Q: The target is a MerR regulatory family protein from Bacillota.

Target sequence: MKQYKPKEFSEMLNVSVKTLQRWDNHGVLPAYRNPKGRRYYTEEQYKEYMSIQEENKVGEVVIQIQVRKMI

Starting minibinder sequence: SRSAKRMTKHAEQLIALLKKARAGGTGSQKKVYSELIARAESFRSFFQVVEKQPHLYGFLQGPFKRLQDLLNEVFATMKRFNQ

Co-folded model of the target and the binder:
Amino acid sequence: MKQYKPKEFSEMLNVSVKTLQRWDNHGVLPAYRNPKGRRYYTEEQYKEYMSIQEENKVGEVVIQIQVRKMI
Amino acid sequence: SRSAKRMTKHAEQLIALLKKARAGGTGSQKKVYSELIARAESFRSFFQVVEKQPHLYGFLQGPFKRLQDLLNEVFATMKRFNQ
């Protein structure tokens, strides 16, 4: 399993390292921690999108309904 | 792409709701809402990045679940504050 340091992963996603840290801190895209406590990311987190899109549609519908109820 | 755009819109709607709730809250309630707003803004930024980079759609399953968790927390918070 390929692992990436925050700088490497940030370049792959075209975002800043600070953005990755914020996403981790806010639970959007949690980072893994090595035994020294340093953040790393995995190839699985960078997966190709094809086989996941149908599950994403279901999750999107659930979120849409929840947001409409709150408005 | 289409899913990411809709999720960005949903995140924006959630942020607007939270800002309205914050404006009417007490000082301690405003602090709670500000943290929820910061979290919602991070989801919006993530979905905006996904909109521009379709090869990132594989990352959406986790963020969808975690956004559902945030929505549940928002609902519980507003109910606790009688809003």
């Amino acid at each position: 399993m390929k692992q990436y340091k925050p700088k490497e992963f940030s370049e792959m996603l075209n975002v800043s390292v600070k953005t990755l840290q914020r996403w981790d801190n806010h639970g959007v895209l949690p980072a893994y921690r090595n035994p020294k406590g340093r953040r790393y990311y995995t190839e699985e987190q960078y997966k190709e999108y094809m086989s996941i899109q149908e599950e994403n549609k279901v999750g999107e519908v659930v979120i849409q309904i929840q947001v409409r109820k709150m408005i | 792409s289409r899913s990411a755009k809709r999720m960005t819109k949903h995140a924006e709607q959630l942020i607007a709701l939270l800002k309205k709730a914050r404006a009417g809250g007490t000082g301690s309630q405003k602090k709670v809402y500000s943290e929820l707003i910061a979290r919602a803004e991070s989801f919006r930024s993530f979905f905006q990045v996904v909109e521009k980079q379709p090869h990132l759609y594989g990352f959406l399953q986790g963020p969808f679940k975690r956004l559902q968790d945030l929505l549940n927390e928002v609902f519980a918070t507003m109910k606790r504050f009688n809003q």

A: Every structure and every change in binding described here is predicted, not measured.

Q: What do p.Phe59Met and p.Phe64Met do in the binder's helix 3?

A: They bring a large predicted gain, making this design the incumbent, the best so far and the base for further edits. Met59 keeps the phenylalanine's contacts with target Phe9, Gln45 and Tyr46 and also reaches Leu13 and Leu29. Met64 keeps the same partners as before. A flexible side chain plausibly fits the hydrophobic pocket around position 59 better than a rigid ring, though neither edit is tested alone.

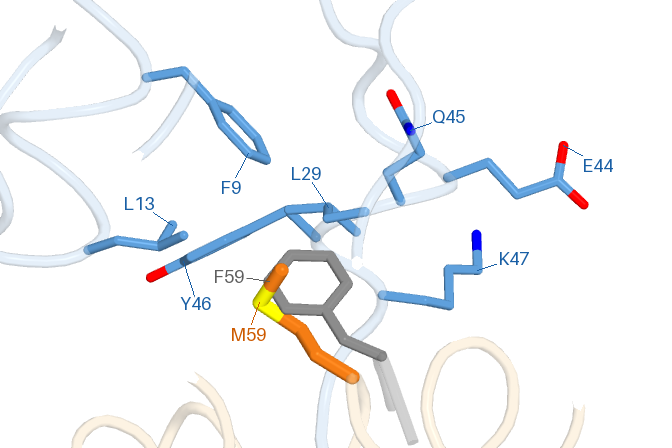
The p.Phe59Met edit, with the old side chain gray, the new one orange, and target residues including Phe9, Leu13, Leu29 and Tyr46 blue. Dashes in these pictures mark polar contacts in a single prediction; some don't hold up in repeat predictions, and the text doesn't count them.

Q: How about p.Arg2Glu in helix 1, with p.Gly58Ala and p.Gln68Arg in helix 3?

A: That is a predicted loss, so the incumbent stays. The binder shifts, and Ala58 forms backbone hydrogen bonds with target Glu48 and Tyr49. However, position 68 leaves target Val62 and Ile63 and puts its new positive charge beside target Lys57, a repulsion that may outweigh those bonds.

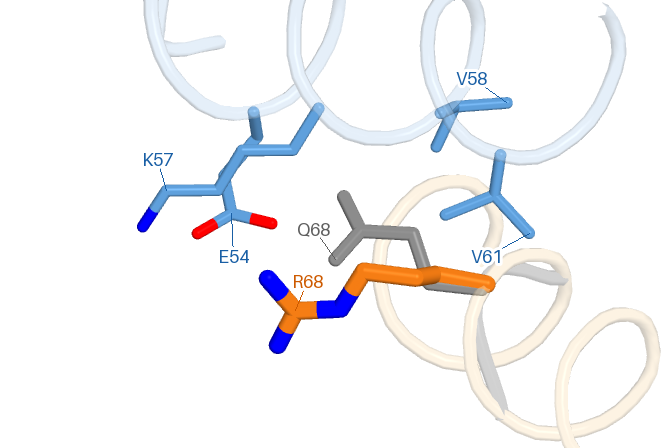
The p.Gln68Arg edit near target Lys57 and Val58, with the old binder overlaid on the new pose.

Q: And p.Arg2Lys, p.Gln13Ile and p.Leu60Met?

A: Predicted binding is essentially unchanged, and the edits are dropped. In helix 1, Ile13 meets target Val67 and Ile71 just as glutamine does, while Lys2 has no lasting partner. Met60, like leucine, only grazes target Asn56.

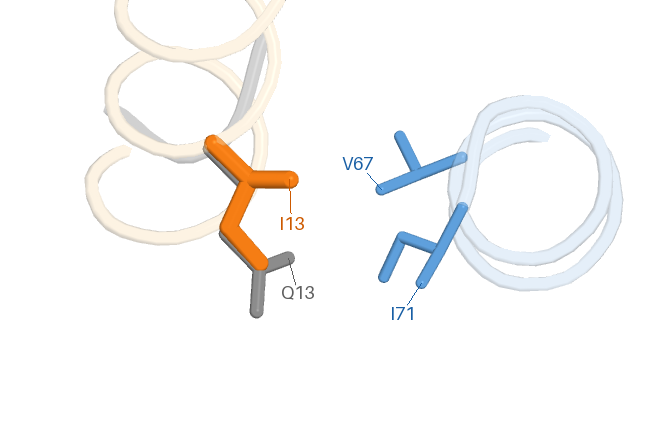
The p.Gln13Ile edit beside target Val67 and Ile71.

Q: What comes of p.Arg6Ala, p.Val49Glu and p.Arg66Glu, one in each helix?

A: A large predicted loss, with no reliable placement of the binder. In the incumbent, Arg6 forms a salt bridge with target Glu60, Val49 rests against target Val15 and Trp23, and Arg66 hydrogen-bonds to the backbone of target Val28. Glutamate probably suits neither of the latter sites, since it brings charge to a hydrophobic patch and cannot donate a bond to a backbone carbonyl.

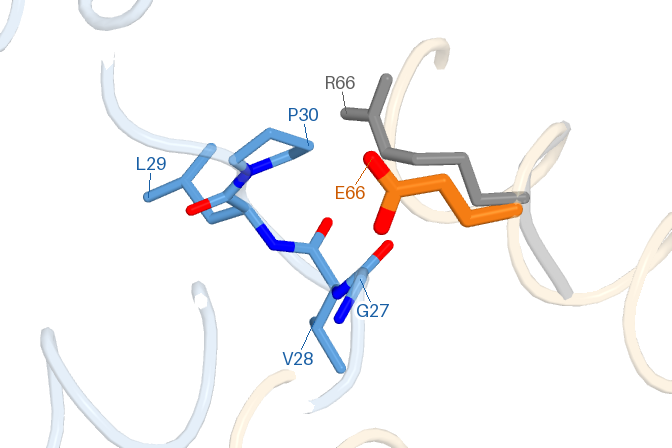
The p.Arg66Glu edit near target Val28 and Pro30, with the variant overlaid on the earlier pose.

Q: What about p.Ala38Gly and p.Phe46Met in helix 2, plus p.Leu71Pro in helix 3?

A: This design also shows a large predicted loss, and its binding geometry is uncertain. The incumbent's Phe46 covers target Trp23 and Val28, and its Leu71 nestles among target Ile63, Gln66, Val67 and Met70. Proline and glycine both tend to destabilize helices, so the fold itself may suffer.

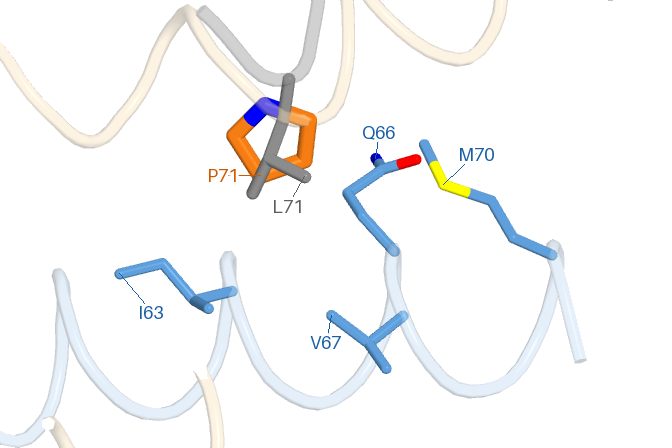
The p.Leu71Pro edit with target Ile63, Gln66, Val67 and Met70.

Q: How do p.Arg6Asn and p.Pro63Met fare?

A: They give a large predicted loss. Asn6 reduces the salt bridge with target Glu60 to a hydrogen bond, while Met63 touches target Val28 as proline does. Such modest changes hardly explain the result; proline may matter for the local shape of helix 3.

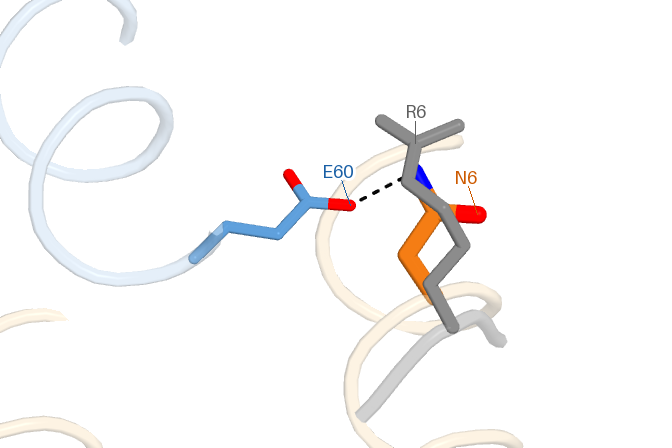
The p.Arg6Asn edit opposite target Glu60.

Q: Suppose helix 3 takes p.Leu60Phe, p.Pro63Ala and p.Leu71Tyr?

A: The predicted loss is again large. Phe60 still only skims target Asn56, Ala63 nearly loses target Val28, and Tyr71 gives up leucine's contact with target Gln66. The larger rings appear to add no useful packing, and a new hydrogen bond from binder His55 to target Tyr46 does not compensate.

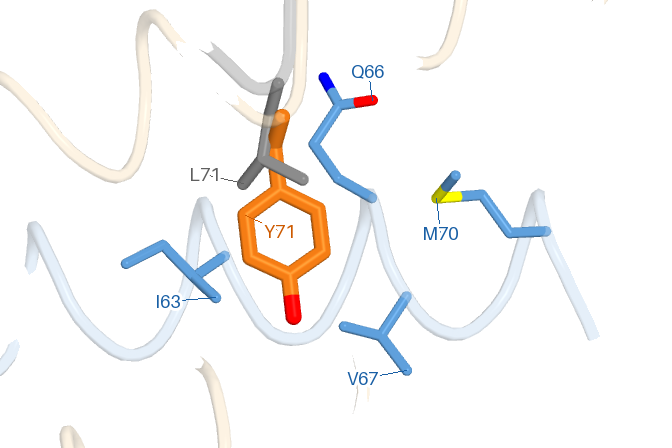
The p.Leu71Tyr edit among target Ile63, Gln66, Val67 and Met70.

Q: What happens with p.Leu17Met, p.Met64Tyr and p.Val74Ile?

A: A predicted loss leaves the incumbent in place. Met17 and Ile74 both stay against target Met70, and Met17 adds target Ile71. Tyr64, however, loses methionine's hydrophobic contact with target Ile63, which may contribute, although the contacts do not settle the cause.

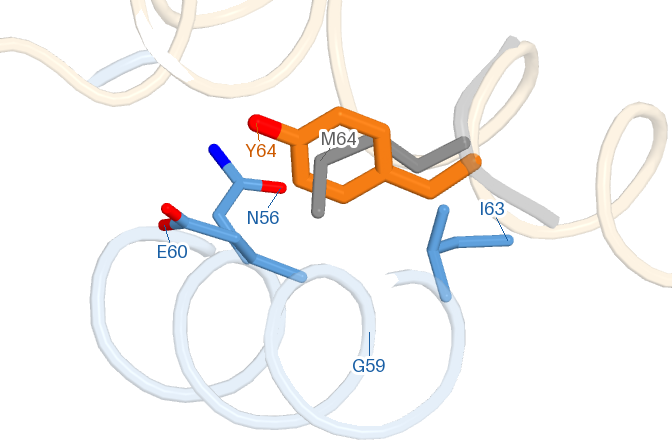
The p.Met64Tyr edit near target Asn56, Gly59, Glu60 and Ile63.

Q: And p.Arg6Asp with p.Phe43Glu?

A: The pair produces a large predicted loss, and no dependable complex emerges. In the incumbent's arrangement, Asp6 would face the like charge of target Glu60, and Glu43 in helix 2 would replace a ring lying on hydrophobic target Val28. Either mismatch could be responsible.

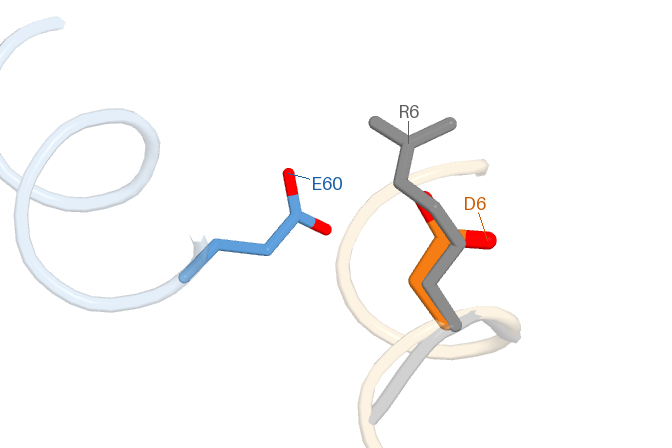
The p.Arg6Asp edit by target Glu60, with the variant superimposed on the earlier pose.

Q: Where do p.Ser45Glu, p.Gln61Pro and p.Met64Ile lead?

A: To a predicted gain, and all three enter the incumbent. In helix 2, Glu45 keeps serine's hydrogen bond to target Trp23, lies against that ring and adds a salt bridge to target Arg22. Pro61 trades hydrogen bonds with target Glu55 and Asn56 for packing against Ile52 and Asn56. Ile64 retains target Asn56 and Gly59 but releases Glu60 and Ile63. The new charge pair is a plausible contributor, but the gain belongs to the set.

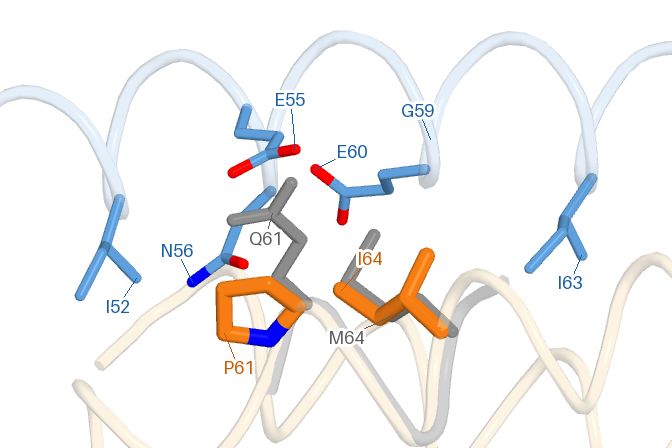
The p.Met64Ile and p.Gln61Pro edits with target Ile52, Glu55, Asn56 and Gly59.

Q: What is the effect of p.Gln13Glu, p.Met59Leu and p.Pro61Arg?

A: A large predicted loss against the new incumbent. Leu59 misses target Phe9 and Leu29, suggesting that a branched side chain cannot match methionine's reach in this pocket. Glu13 also loses target Val67, and Arg61 gives up proline's packing without finding a stable partner.

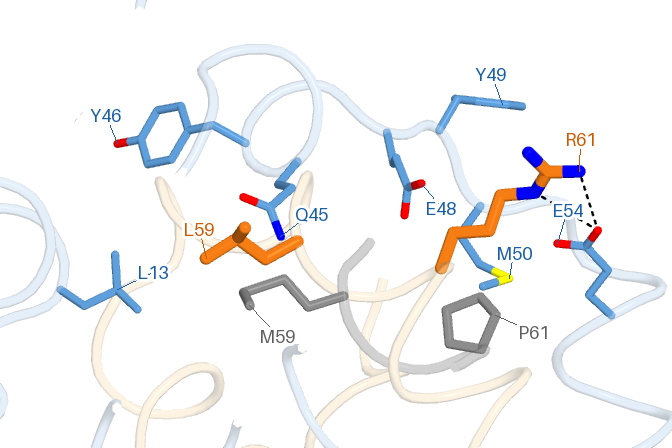
The p.Met59Leu and p.Pro61Arg edits with target residues including Leu13, Gln45, Tyr46 and Glu54.

Q: What if p.Pro61Arg comes with p.Ala38Glu and p.Gly58Ser instead?

A: Predicted binding stays about level, so the incumbent holds. The binder repositions, with Arg61 forming a salt bridge to target Glu54 and Ser58 bonding to the backbone of target Tyr46 and Glu48. Meanwhile, position 38 loses its backbone hydrogen bond with target His26, and Arg6 its bridge to target Glu60. These exchanges may roughly cancel.

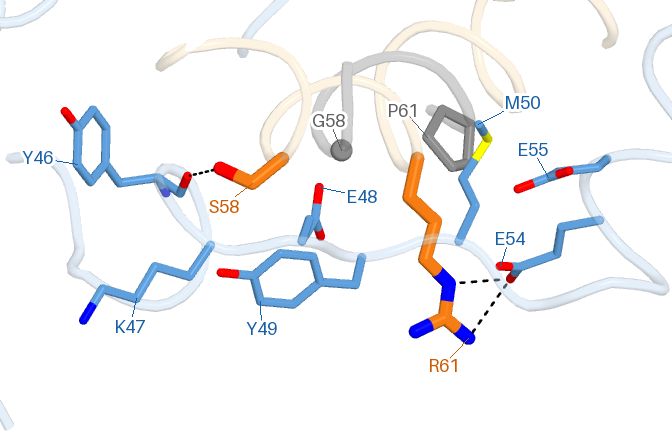
The p.Pro61Arg and p.Gly58Ser edits near target Tyr46, Glu48, Met50 and Glu54.

Q: How does a design with p.Ser3Thr, p.Arg6Trp and p.Gln68Gly compare?

A: It shows no clear predicted change and is set aside. Neither Thr3 nor Trp6 holds on to the target, so the bridge to target Glu60 disappears. Gly68 gives up target Val62 and Ile63 and just brushes Val61. Those contacts seem dispensable here, which cautions against blaming earlier losses on Arg6 alone.

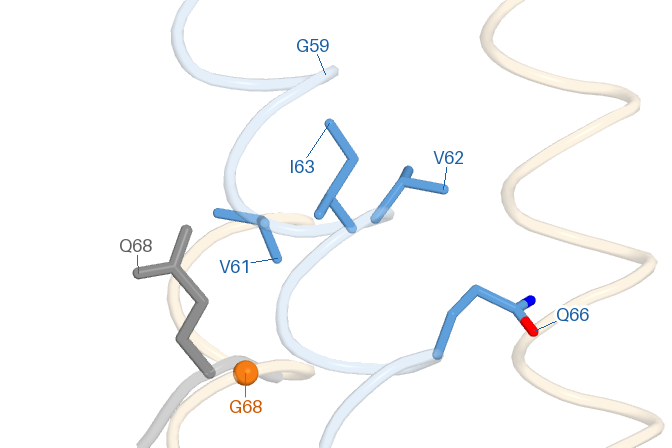
The p.Gln68Gly edit beside target Val61, Val62 and Ile63.

Q: What about p.Tyr57Trp, p.Arg66Thr and p.Met78Phe, all in helix 3?

A: Together they cause a large predicted loss. Trp57 makes closer contact, with target Gln53 and Asn56, while Phe78 stays off the interface. Thr66 keeps a hydrogen bond to the backbone of target Gly27 but loses the one to Val28 and the contact with Pro30. Threonine is probably too short to span that loop as arginine does.

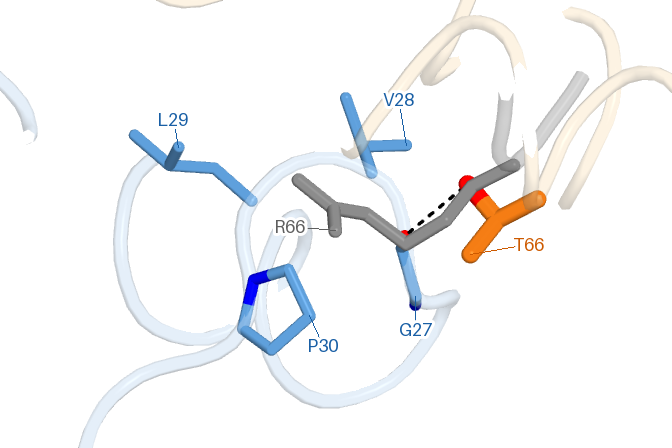
The p.Arg66Thr edit alongside target Gly27, Val28, Leu29 and Pro30.

Q: And p.Ser42Asp, p.Phe46Ile and p.Ile64Met?

A: The result is a large predicted loss that the contacts do not readily explain. Asp42 gains a salt bridge to target Arg22, Ile46 adds target Leu29, and Met64 regains target Glu60 and Ile63. Possible costs are the missing aromatic ring against target Trp23 and lost hydrogen bonds from binder Ala38 to target His26 and from binder Arg66 to target Gly27.

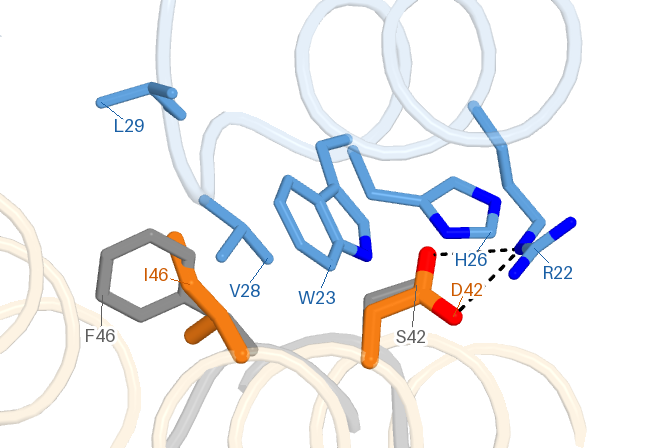
The p.Ser42Asp and p.Phe46Ile edits with target Arg22, Trp23, His26 and Val28.

Q: What do p.Glu45Gln and p.Phe46Met do to the incumbent?

A: They bring a large predicted loss too. Gln45 still bonds to target Trp23 but, being neutral, forfeits the salt bridge to target Arg22. Met46 still meets target Trp23 and Val28, though perhaps less snugly than a flat ring. The two effects cannot be separated.

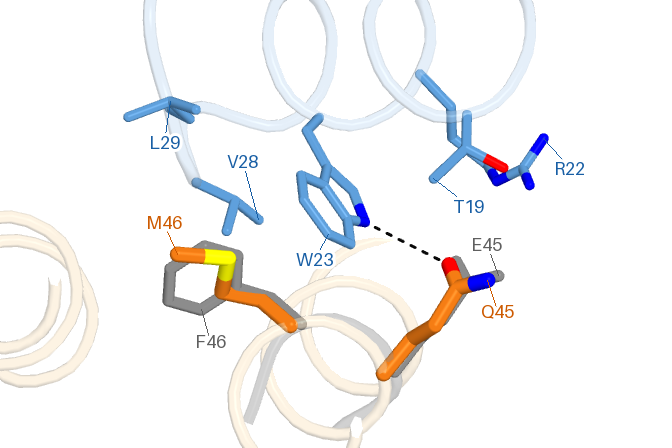
The p.Glu45Gln and p.Phe46Met edits near target Arg22, Trp23 and Val28.

Q: How do p.Thr8Ile in helix 1 and p.Leu67Phe and p.Phe75Glu in helix 3 turn out?

A: They yield a predicted gain and are carried forward as the new incumbent. The binder settles differently, and position 75 exchanges packing against target Gln66 and Met70 for a salt bridge with target Arg68. Pro61 picks up target Met50, while Arg6 parts from target Glu60. Phe67 leaves target Ile63 and only grazes Val58, and Ile8 has no consistent target partner, so any help from those two is probably indirect.

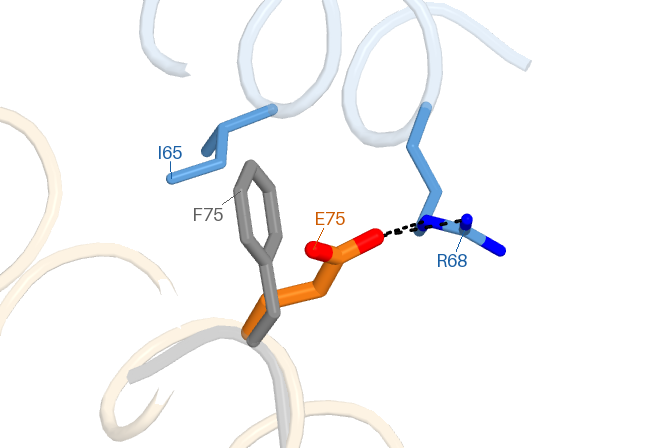
The p.Phe75Glu edit near target Ile65 and Arg68, with the old binder superimposed on the new pose.

Q: What follows from p.Ser3Ala, p.Pro61Arg and p.Ile64Met?

A: A predicted loss, so none is kept. Ala3 cannot make serine's hydrogen bond to target Glu55. Arg61 pairs with that glutamate but abandons target Tyr49 and Met50, and position 64 moves from target Met50 and Val58 to Asn56, Gly59, Glu60 and Ile63. As the binder shifts, Glu75 also loses target Arg68, so the new salt bridge seems to come at too high a price.

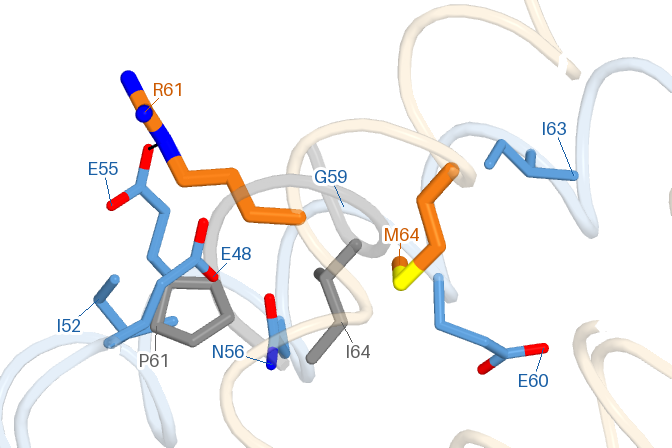
The p.Pro61Arg and p.Ile64Met edits with target Glu55, Asn56, Glu60 and Ile63.

Q: And p.Arg6Gln, p.Leu17Ser and p.Ala38Val?

A: The prediction is about even, and the incumbent remains. Position 6 swaps a salt bridge with target Glu55 for contact with target Val62, which binder Met7 now also meets. Ser17 loses only a faint touch on target Ile65, and Val38, like alanine, hardly reaches target His26. These positions appear tolerant.

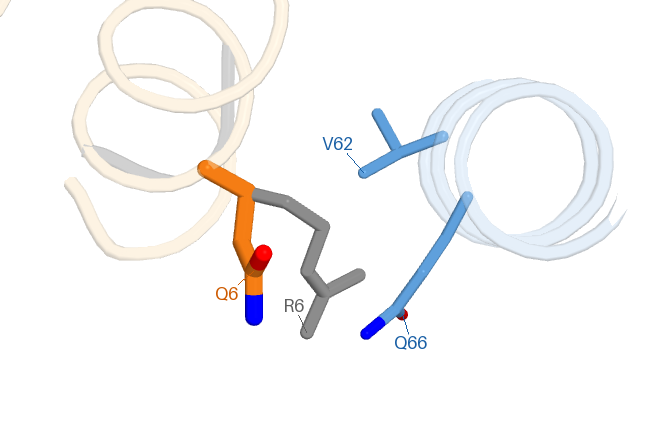
The p.Arg6Gln edit near target Val62 and Gln66, with the old binder overlaid on the new pose.

Q: Which design is best overall?

A: The present incumbent, with a large predicted gain over the start. Relative to that sequence, it carries p.Thr8Ile, p.Ser45Glu, p.Phe59Met, p.Gln61Pro, p.Phe64Ile, p.Leu67Phe and p.Phe75Glu, and its interface is modelled with confidence.

Final sequence: SRSAKRMIKHAEQLIALLKKARAGGTGSQKKVYSELIARAESFREFFQVVEKQPHLYGMLPGPIKRFQDLLNEVEATMKRFNQ

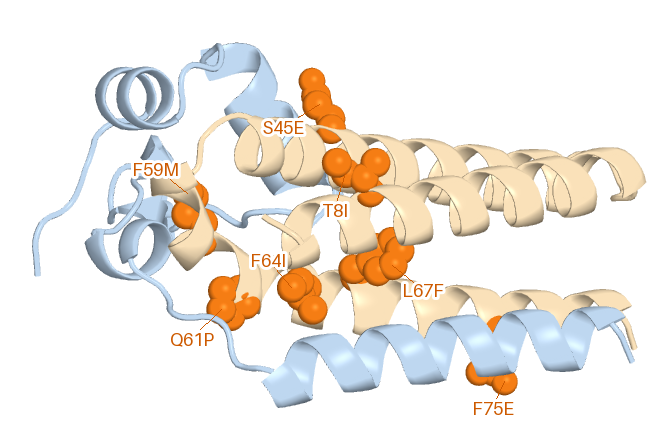
The whole final complex, with the target pale blue, the binder pale orange and side chains that differ from the start as orange spheres.

Q: What does this target want from a binder?

A: Because the edits come in groups, each preference is an inference. The predictions favor a flexible hydrophobic side chain, methionine, at binder position 59, in the pocket of target Phe9, Leu13, Leu29, Gln45 and Tyr46. They also favor a nonpolar helix 2 face, with Phe43, Phe46 and Val49 covering target Val15, Trp23 and Val28. Along helix 3, compact Pro61 and Ile64 suit target Tyr49, Met50 and Val58, and aliphatic Leu71 suits target Val61, Val62 and Ile65.

Around that packing, the predictions favor glutamates at binder positions 45 and 75, facing target Arg22 and Arg68, and a long hydrogen-bond donor, Arg66, at the backbone of target Gly27 and Val28. Helix 1 looks more forgiving. They disfavor designs that put acids on the hydrophobic face, set like charges together, replace binder Phe46 or Pro63, or place proline or tyrosine at position 71. Extra contacts alone do not ensure a predicted gain, especially when they displace existing ones.